# Fitting a helical minibinder to coiled-coil domain-containing protein 85C-like

The starting design was an 86-residue minibinder with two helices, both lying along a long helix of its target, coiled-coil domain-containing protein 85C-like from Euteleostomi.

Target sequence: MMEKGAQQPPPKGAEGPGEDVAKIPDEELLRWSKEELVRRLRRAETEKRGVIVEHGNLMREVNRRLQQHLNEIRGLKDVNQKLQEDNQELRDLCCFLDDDRQK

Starting binder: SSRVSDRELVRAVRRVERLLRIIRRALERARRIIEELDAELREYARSPSPEVAARILENVRELLREWRLVRESYREIAEILRRALA

The predicted pose of the binder on its target:
Amino acid sequence: MMEKGAQQPPPKGAEGPGEDVAKIPDEELLRWSKEELVRRLRRAETEKRGVIVEHGNLMREVNRRLQQHLNEIRGLKDVNQKLQEDNQELRDLCCFLDDDRQK
Amino acid sequence: SSRVSDRELVRAVRRVERLLRIIRRALERARRIIEELDAELREYARSPSPEVAARILENVRELLREWRLVRESYREIAEILRRALA
């Protein structure tokens, strides 16, 4: 079907949707005008700003979720610990040894 | 501006496109890691175990590695664009 691979790209250097610039050989990229190359770089600048925003949003989401989980776990540990304080002698010894070996 | 040669512009386009792809893949992996962390933290809250804790720690380390990759890649893109676009 694509036997017409020799469809020598008309010099539309901006085969526009060049999302696959990595697949375009250097010799073909060199045929692009400077304006086309600069336009591609300006498009990449816009994309860079978009990924920065996306990254920042993701980091804030992660921090919010981790904090929420840590608060929940801390609360459950506090309740559990208060319930177990009656058997504290053995636990104090274990905690002491654990603190001494902290890892 | 015409201070940058055509070969330099081609190299800049190629490098920036590669770096953007690296970032997108890192963010995609990070999203999966965050979902795994969510599930693992819930499991740990219900039934703490050293095995779950180890998985959580490993995923945190992987996430930090992805953040470093994104940050390093972004800085390189910014520098390339600054030089190429004056």
């Amino acid at each position: 079907m694509m036997e017409k691979g020799a469809q020598q790209p008309p010099p539309k250097g901006a085969e526009g949707p060049g999302e696959d610039v990595a697949k375009i050989p250097d010799e073909e990229l060199l045929r692009w005008s400077k304006e086309e190359l600069v336009r591609r770089l300006r498009r990449a600048e816009t994309e860079k700003r978009g990924v920065i925003v996306e990254h920042g949003n993701l980091m804030r989401e992660v921090n919010r979720r981790l904090q929420q989980h840590l608060n929940e776990i801390r609360g459950l540990k506090d309740v559990n610990q208060k319930l177990q304080e009656d058997n504290q002698e053995l636990r104090d010894l274990c905690c002491f040894l654990d603190d001494d070996r902290q890892k | 501006s015409s201070r940058v040669s055509d070969r330099e512009l081609v190299r800049a386009v190629r490098r920036v496109e590669r770096l953007l792809r690296i970032i997108r893949r890192a963010l995609e992996r990070a999203r999966r890691i965050i979902e795994e962390l969510d599930a693992e933290l819930r499991e740990y809250a219900r039934s703490p175990s050293p095995e779950v804790a180890a998985r959580i720690l490993e995923n945190v380390r992987e996430l930090l590695r992805e953040w470093r990759l994104v940050r390093e890649s972004y800085r390189e893109i910014a520098e390339i664009l600054r030089r190429a676009l004056a």

Binder helix 1 ran from the target's short helix and loop around Val21 and Leu29 all the way to target Ile73, alternating hydrophobic contacts with salt bridges. Helix 2 came back the other way, from target Val62 to Leu41.

All structures and outcomes here came from computation, with designs judged by interface scores and none by experiment. Each trial mutated the incumbent, meaning the best design up to that point.

## Helix 2 and the ends of helix 1

Trial 1 combined Tyr74Phe with Leu85Glu and scored far below the incumbent. Binder Tyr74 had rested against target Lys48 and Ile52, and binder Leu85 against target Leu41 and Arg42. The variant could not be placed reliably, so its contacts were unknown. A carboxylate beside a leucine seemed a bigger disturbance than a missing hydroxyl, but the two mutations were not separated.

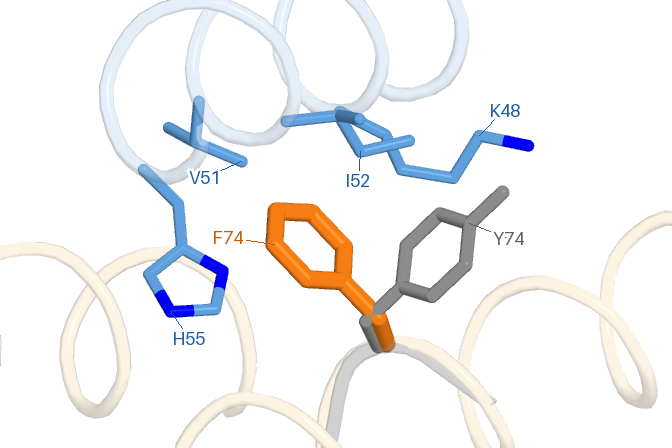
Tyr74Phe, overlaid on the earlier design's pose, near target Lys48, Val51, Ile52 and His55, with the old side chain gray, the new one orange and target residues blue. Each close-up shows one of several predicted models, with close polar atoms joined by dashes; a bond that most other predictions lack is treated as absent in the text.

In trial 2, Val10Phe scored about level with the incumbent. The valine had sat among target Leu29, Leu30 and Leu37. The ring kept the first two and exchanged Leu37 for Asp26, while binder Asp6 lost its packing and salt bridge with target Lys34. The patch apparently accepted a larger hydrophobe without rewarding it.

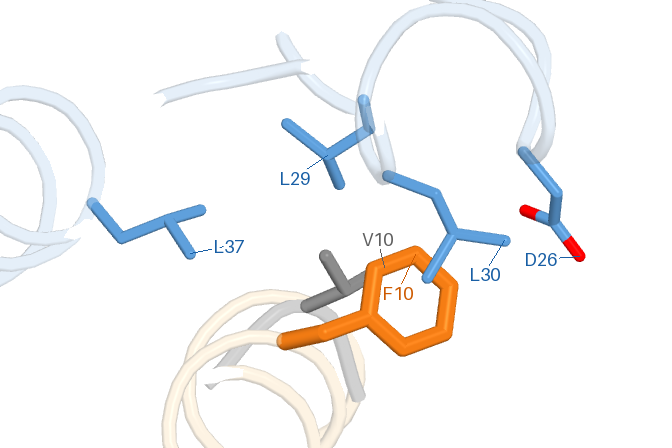
Val10Phe with target Asp26, Leu29, Leu30 and Leu37.

Leu63Tyr, in trial 3, came in far below the incumbent. The leucine had lain against target Val62, and with tyrosine no trustworthy complex emerged. A long ring with a polar tip may have fitted poorly there, or disturbed the binder's own helix packing.

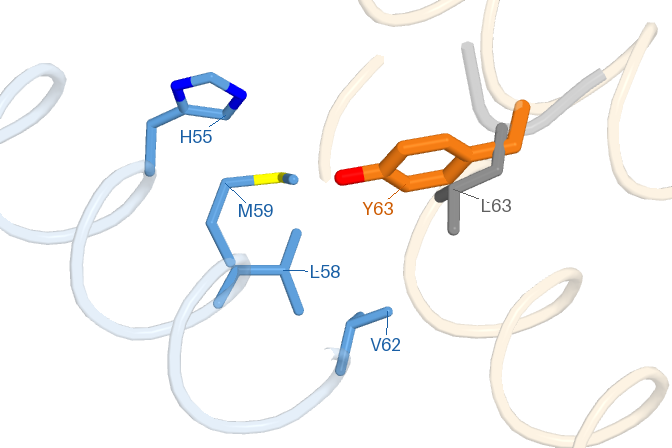
Leu63Tyr with target His55, Leu58, Met59 and Val62.

Trial 4 paired Asp38Glu with Leu85Asp, and the result scored far below the incumbent. Binder Asp38 had formed a salt bridge with target Arg65 and a hydrogen bond to His69, and the variant's placement was too uncertain to show whether glutamate could do the same. As in trial 1, an acid had replaced the leucine facing target Leu41. That made position 85 a suspect, although the longer side chain at 38 could also have contributed.

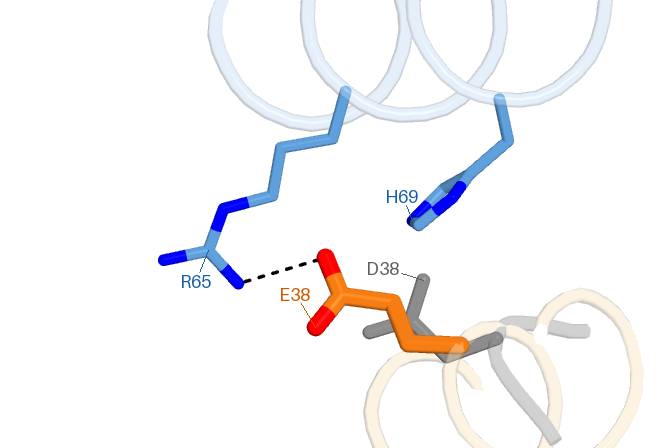
Asp38Glu with target Arg65 and His69.

## The target's charged stretch from Arg42 to Glu54

With Arg24Gln, trial 5 scored below the incumbent. The arginine had made a salt bridge with target Glu47, which the shorter, neutral glutamine only grazed. This single mutation suggested that charge and reach mattered here.

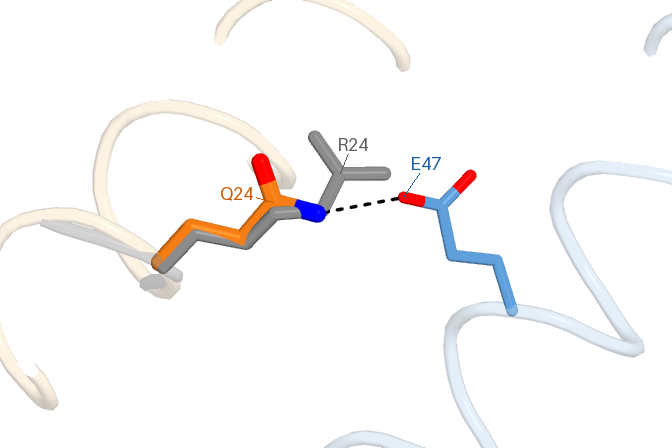
Arg24Gln with target Glu47.

Trial 6, Leu85Ile, left the score essentially unchanged. Isoleucine kept the leucine's contacts with target Leu41 and Arg42 and added Val38. Either aliphatic shape seemed to serve at this largely hydrophobic spot.

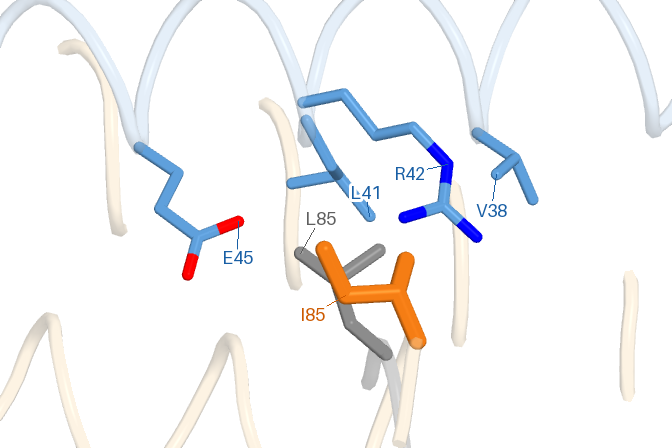
Leu85Ile with target Val38, Leu41, Arg42 and Glu45.

Arg31Lys scored on a par with the incumbent in trial 7. Like arginine, lysine formed a salt bridge with target Glu54 and lay against Leu58. Both offer a hydrocarbon stalk ending in a positive charge, which probably explained the easy exchange.

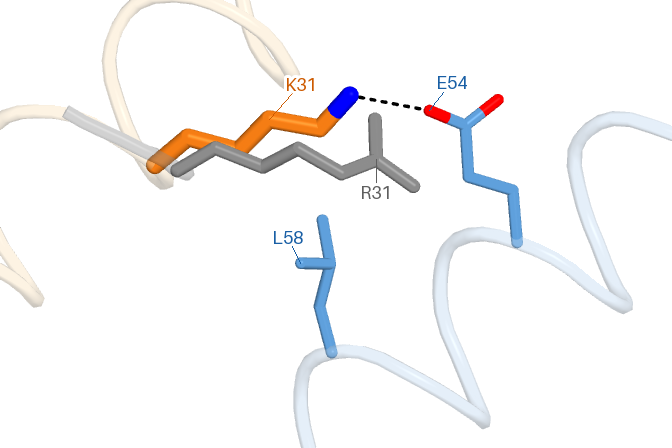
Arg31Lys with target Glu54 and Leu58.

Trial 8 introduced Tyr74Glu, which scored above the incumbent. Glutamate preserved the tyrosine's packing against target Lys48 and Ile52 and added a salt bridge to the lysine. An acid is a natural partner for this basic residue, so the pairing plausibly helped, though removing the bulky ring may also have counted. The variant became the incumbent.

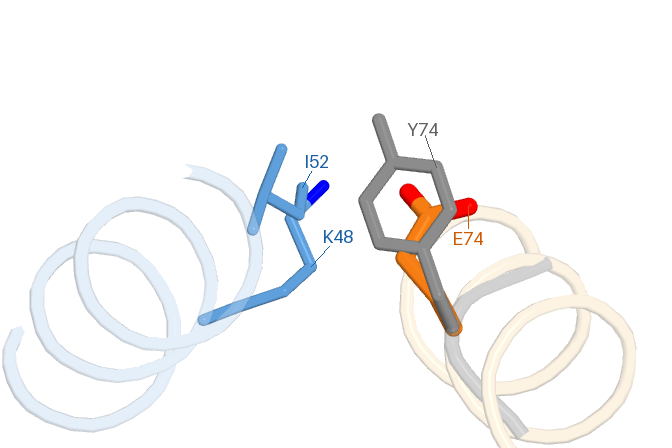
Tyr74Glu with target Lys48 and Ile52.

## Helix 1 and the helix 2 residues beside it

In trial 9, Leu9Gln together with Val16Met scored far below the incumbent. Binder Leu9 had packed against target Lys34 and Leu37, whereas binder Val16 had only brushed target Leu41 and Ala44. No dependable binding arrangement was predicted. Making position 9 polar could have spoiled a hydrophobic contact, and methionine could have crowded position 16.

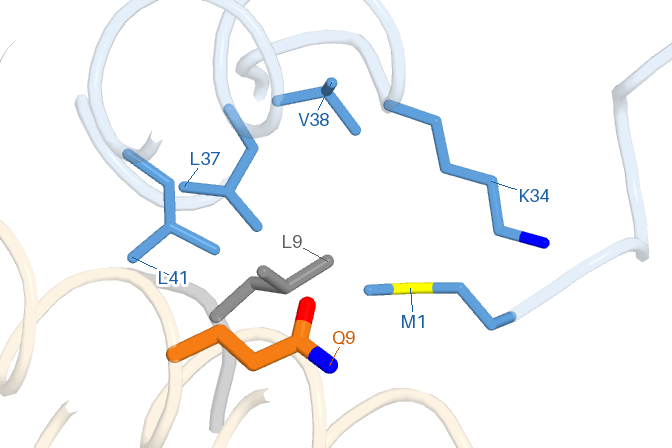
Leu9Gln with target Met1, Lys34, Leu37, Val38 and Leu41.

Trial 10 put Val16Met alongside Asp38Ala and also landed far below the incumbent. In the incumbent, binder Asp38 was hydrogen-bonded to target His69, something an alanine side chain cannot do. Again the complex was too uncertain to read. Methionine at 16 was common to this trial and the previous one, but each time its companion offered another explanation.

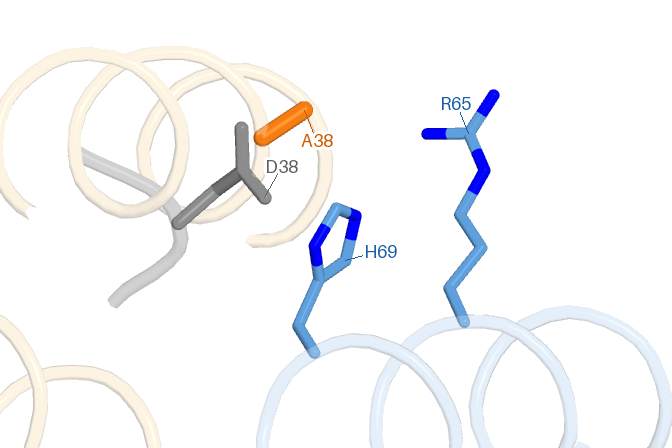
Asp38Ala with target Arg65 and His69.

Arg24Ser and Leu27Ala, tested together in trial 11, scored below the incumbent. The arginine's salt bridge to target Glu47 disappeared, as did the leucine's packing against target Glu54, His55 and Leu58. Neither short replacement stayed in touch with the target. Trial 5 had shown that replacing Arg24 could be costly by itself, so the share due to Leu27 remained unclear.

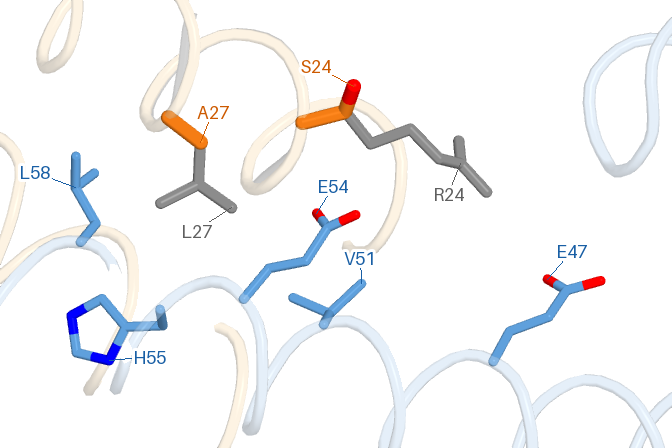
Leu27Ala and Arg24Ser with target Glu47, Val51, Glu54, His55 and Leu58.

Val16Tyr alone, in trial 12, scored far below the incumbent. Where valine had made only glancing contact, tyrosine pressed on target Ala44 and hydrogen-bonded to its backbone. Elsewhere, binder Glu74 lost both its packing and its salt bridge with target Lys48, and binder Arg14 came off target Leu29. Together with the methionine variants, this suggested that extra bulk at 16 upset the surrounding fit, even when the new side chain made good local contacts.

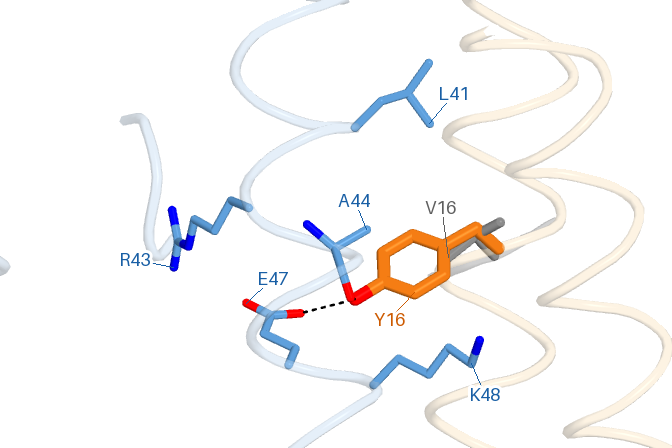
Val16Tyr with target Leu41, Arg43, Ala44, Glu47 and Lys48.

Trial 13 made Arg14Trp and Tyr44Phe and scored about even with the incumbent. Binder Arg14 had hydrogen-bonded to the backbone of target Val21 and Ile24, formed a salt bridge with Asp26 and touched Leu29. Binder Tyr44 had leaned on target Ile73. Neither replacement held a lasting contact. Binder Val10 also lost target Leu30, and binder Val13 and Glu17 lost target Val21, while binder Asp38 gained packing on target Arg65. The contacts did not explain why so many losses cost so little.

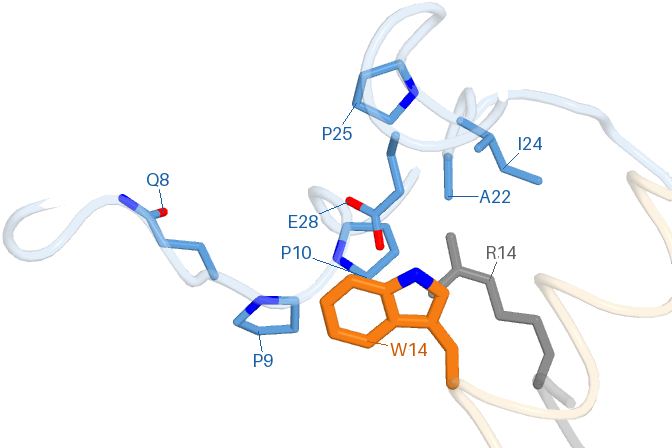
Arg14Trp with target Gln8, Pro9, Pro10, Ala22, Ile24, Pro25 and Glu28.

For trial 14 the mutations were Trp67Phe and Glu74Leu, and the score stayed close to the incumbent's. Phenylalanine covered the same target residues as tryptophan, namely His55, Leu58 and Met59. Leucine at 74 kept target Ile52 and exchanged Lys48 for Val51, while binder Leu20 also lost target Lys48. The salt bridge at 74 was therefore dispensable in this combination. Hydrophobic packing may have replaced it, or the two mutations may have offset each other.

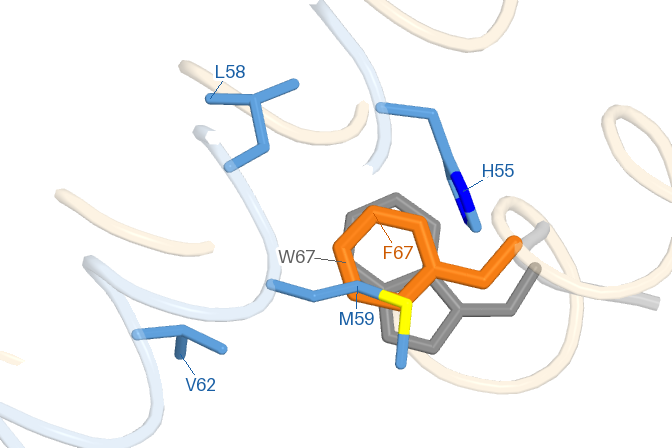
Trp67Phe with target His55, Leu58, Met59 and Val62.

Arg14Ser with Leu81Asn, trial 15, scored much the same as the incumbent. Serine kept only a faint touch on target Asp26 and Leu29. At 81, packing against target Leu41 and Glu45 gave way to a hydrogen bond with Glu45. Smaller shifts went both ways: binder Val16 settled onto target Leu41 and binder Leu85 left target Arg42, for example, and binder Arg21 approached the like-charged target Lys23. Arg14 had now been replaced twice without a net penalty, which suggested that its polar network mattered less than its appearance implied.

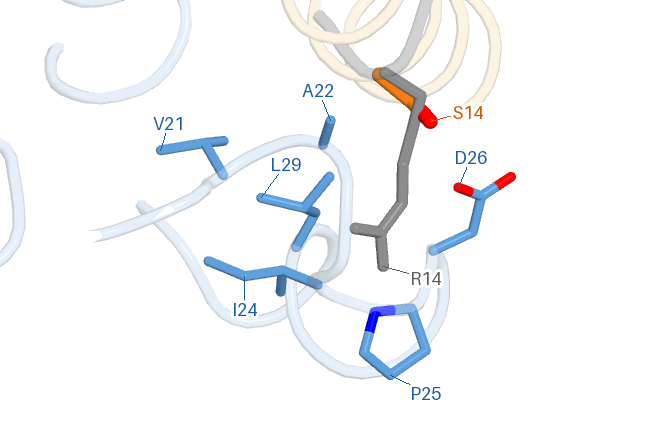
Arg14Ser with target Val21, Ala22, Ile24, Pro25, Asp26 and Leu29.

Trial 16, Leu27Asn plus Val70Arg, scored below the incumbent. Asparagine merely skimmed target Val51, Glu54 and Leu58, where leucine had packed firmly on Glu54, His55 and Leu58. Arginine at 70 kept the valine's contact with target His55 and added a hydrogen bond to it. Binder Asp38 gained packing on target Arg65, but binder Glu74 parted from target Lys48. Lost hydrophobic cover at 27 would fit both this result and trial 11, although the arginine could equally have disturbed its neighbors.

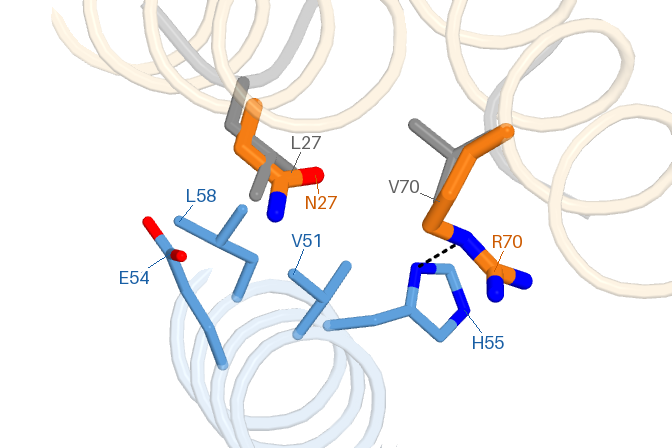
Leu27Asn and Val70Arg with target Val51, Glu54, His55 and Leu58.

In trial 17, Ala12Phe scored neither clearly above nor below the incumbent. The ring made less contact with target Leu41 than the alanine had. Binder Val16 moved onto that leucine as binder Leu85 left it, and the backbone of binder Val4 gained a hydrogen bond to target Lys34. The added bulk seemed only to redistribute contacts.

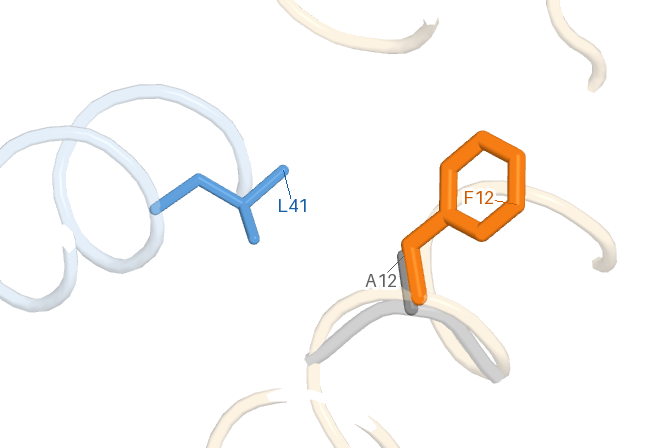
Ala12Phe with target Leu41.

## Around target His69 and Lys34

Trial 18 combined Leu41Phe with Ala45Arg and scored above the incumbent. Binder Leu41 had packed only on target His69, whereas phenylalanine also reached Leu66 and Ile73. Binder Ala45 had scarcely reached the target, but arginine lay along target Glu72 and Leu76, with a salt bridge to Glu72 and a hydrogen bond to His69. The backbone hydrogen bond from binder Val4 to target Lys34 appeared here too. Both larger side chains seemed to use surface that had been left open, and neither could be credited alone. This variant took over as the incumbent, with Glu74 retained.

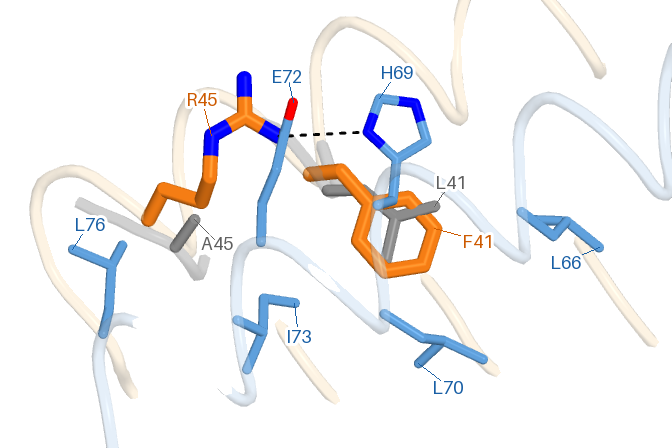
Ala45Arg and Leu41Phe with target Leu66, His69, Leu70, Glu72, Ile73 and Leu76.

With Asp6Asn and Ile34Met, trial 19 scored above the incumbent. Binder Asp6 had by then been only loosely associated with target Leu30, Lys34 and Leu37. Asparagine packed on Lys34 and Leu37 and hydrogen-bonded to the backbone of target Trp32, and unlike a carboxylate, its amide can donate to a backbone carbonyl. At 34, methionine kept target Val62 and Arg65 and traded Leu58 for Leu66.

The neighbors adjusted as well. Binder Leu27, Arg45 and Trp67 gained target Leu58, Ile73 and Val62 respectively, while binder Arg7 lost target Leu30 and binder Leu63 lost target Val62. The flexible methionine may have let the hydrophobic residues settle better, but its effect was not separated from the asparagine's. Both mutations were kept.

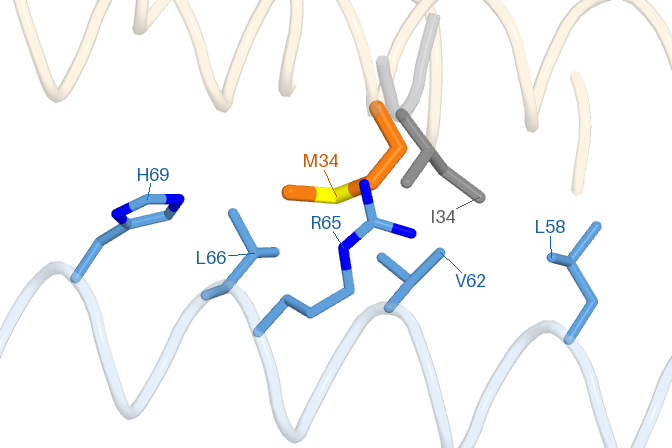
Ile34Met with target Leu58, Val62, Arg65, Leu66 and His69.

## The whole interface

The best design overall was the trial 19 variant, carrying Asp6Asn, Ile34Met, Leu41Phe, Ala45Arg and Tyr74Glu. It scored far above the starting design, and its interface was predicted with confidence. In this model binder Glu74 packed on target Ile52 and hydrogen-bonded to His55, with no salt bridge to Lys48, another reason not to attribute its benefit to that bridge alone.

Final binder: SSRVSNRELVRAVRRVERLLRIIRRALERARRIMEELDAEFREYRRSPSPEVAARILENVRELLREWRLVRESEREIAEILRRALA

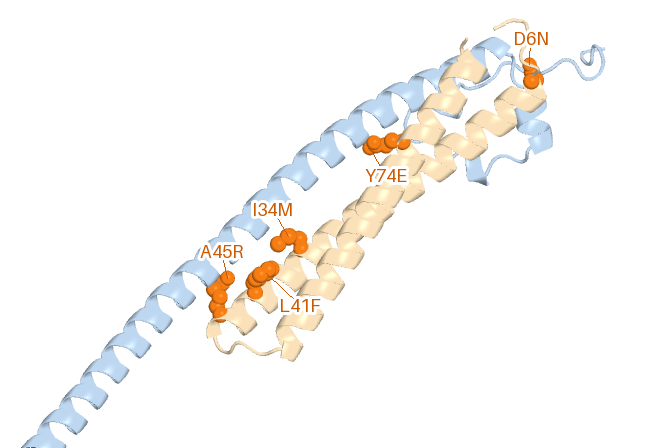
The whole final complex, with the target pale blue, the binder pale orange and side chains that differ from the start shown as orange spheres.

## What the target wants from a binder

The predictions favored a long hydrophobic seam. At one end, binder Leu9, Val10 and either leucine or isoleucine at 85 covered the target's patch of Leu29, Leu30, Leu37, Val38 and Leu41. Further along, Leu27, Met34 and an aromatic residue at 67 covered the stretch from target His55 to Leu66. Phe41 and Arg45, introduced together, extended the coverage to target Leu76.

Beside that seam, the models favored polar residues with matching partners: arginine at 24 for target Glu47, arginine or lysine at 31 for Glu54, arginine at 45 for Glu72, and asparagine at 6 for the backbone of Trp32. Aspartate at 38, facing target Arg65 and His69, looked worth keeping, though it was never changed alone. Glutamate was preferred over tyrosine at 74, while positions 10, 12 and 14 tolerated quite different side chains.

The clearest things to avoid were tyrosine at 16 or 63 and a shorter, neutral residue at 24. On weaker evidence from paired mutations, the predictions also disfavored methionine at 16, an acid at 85, glutamine at 9, and a small or polar residue at 27.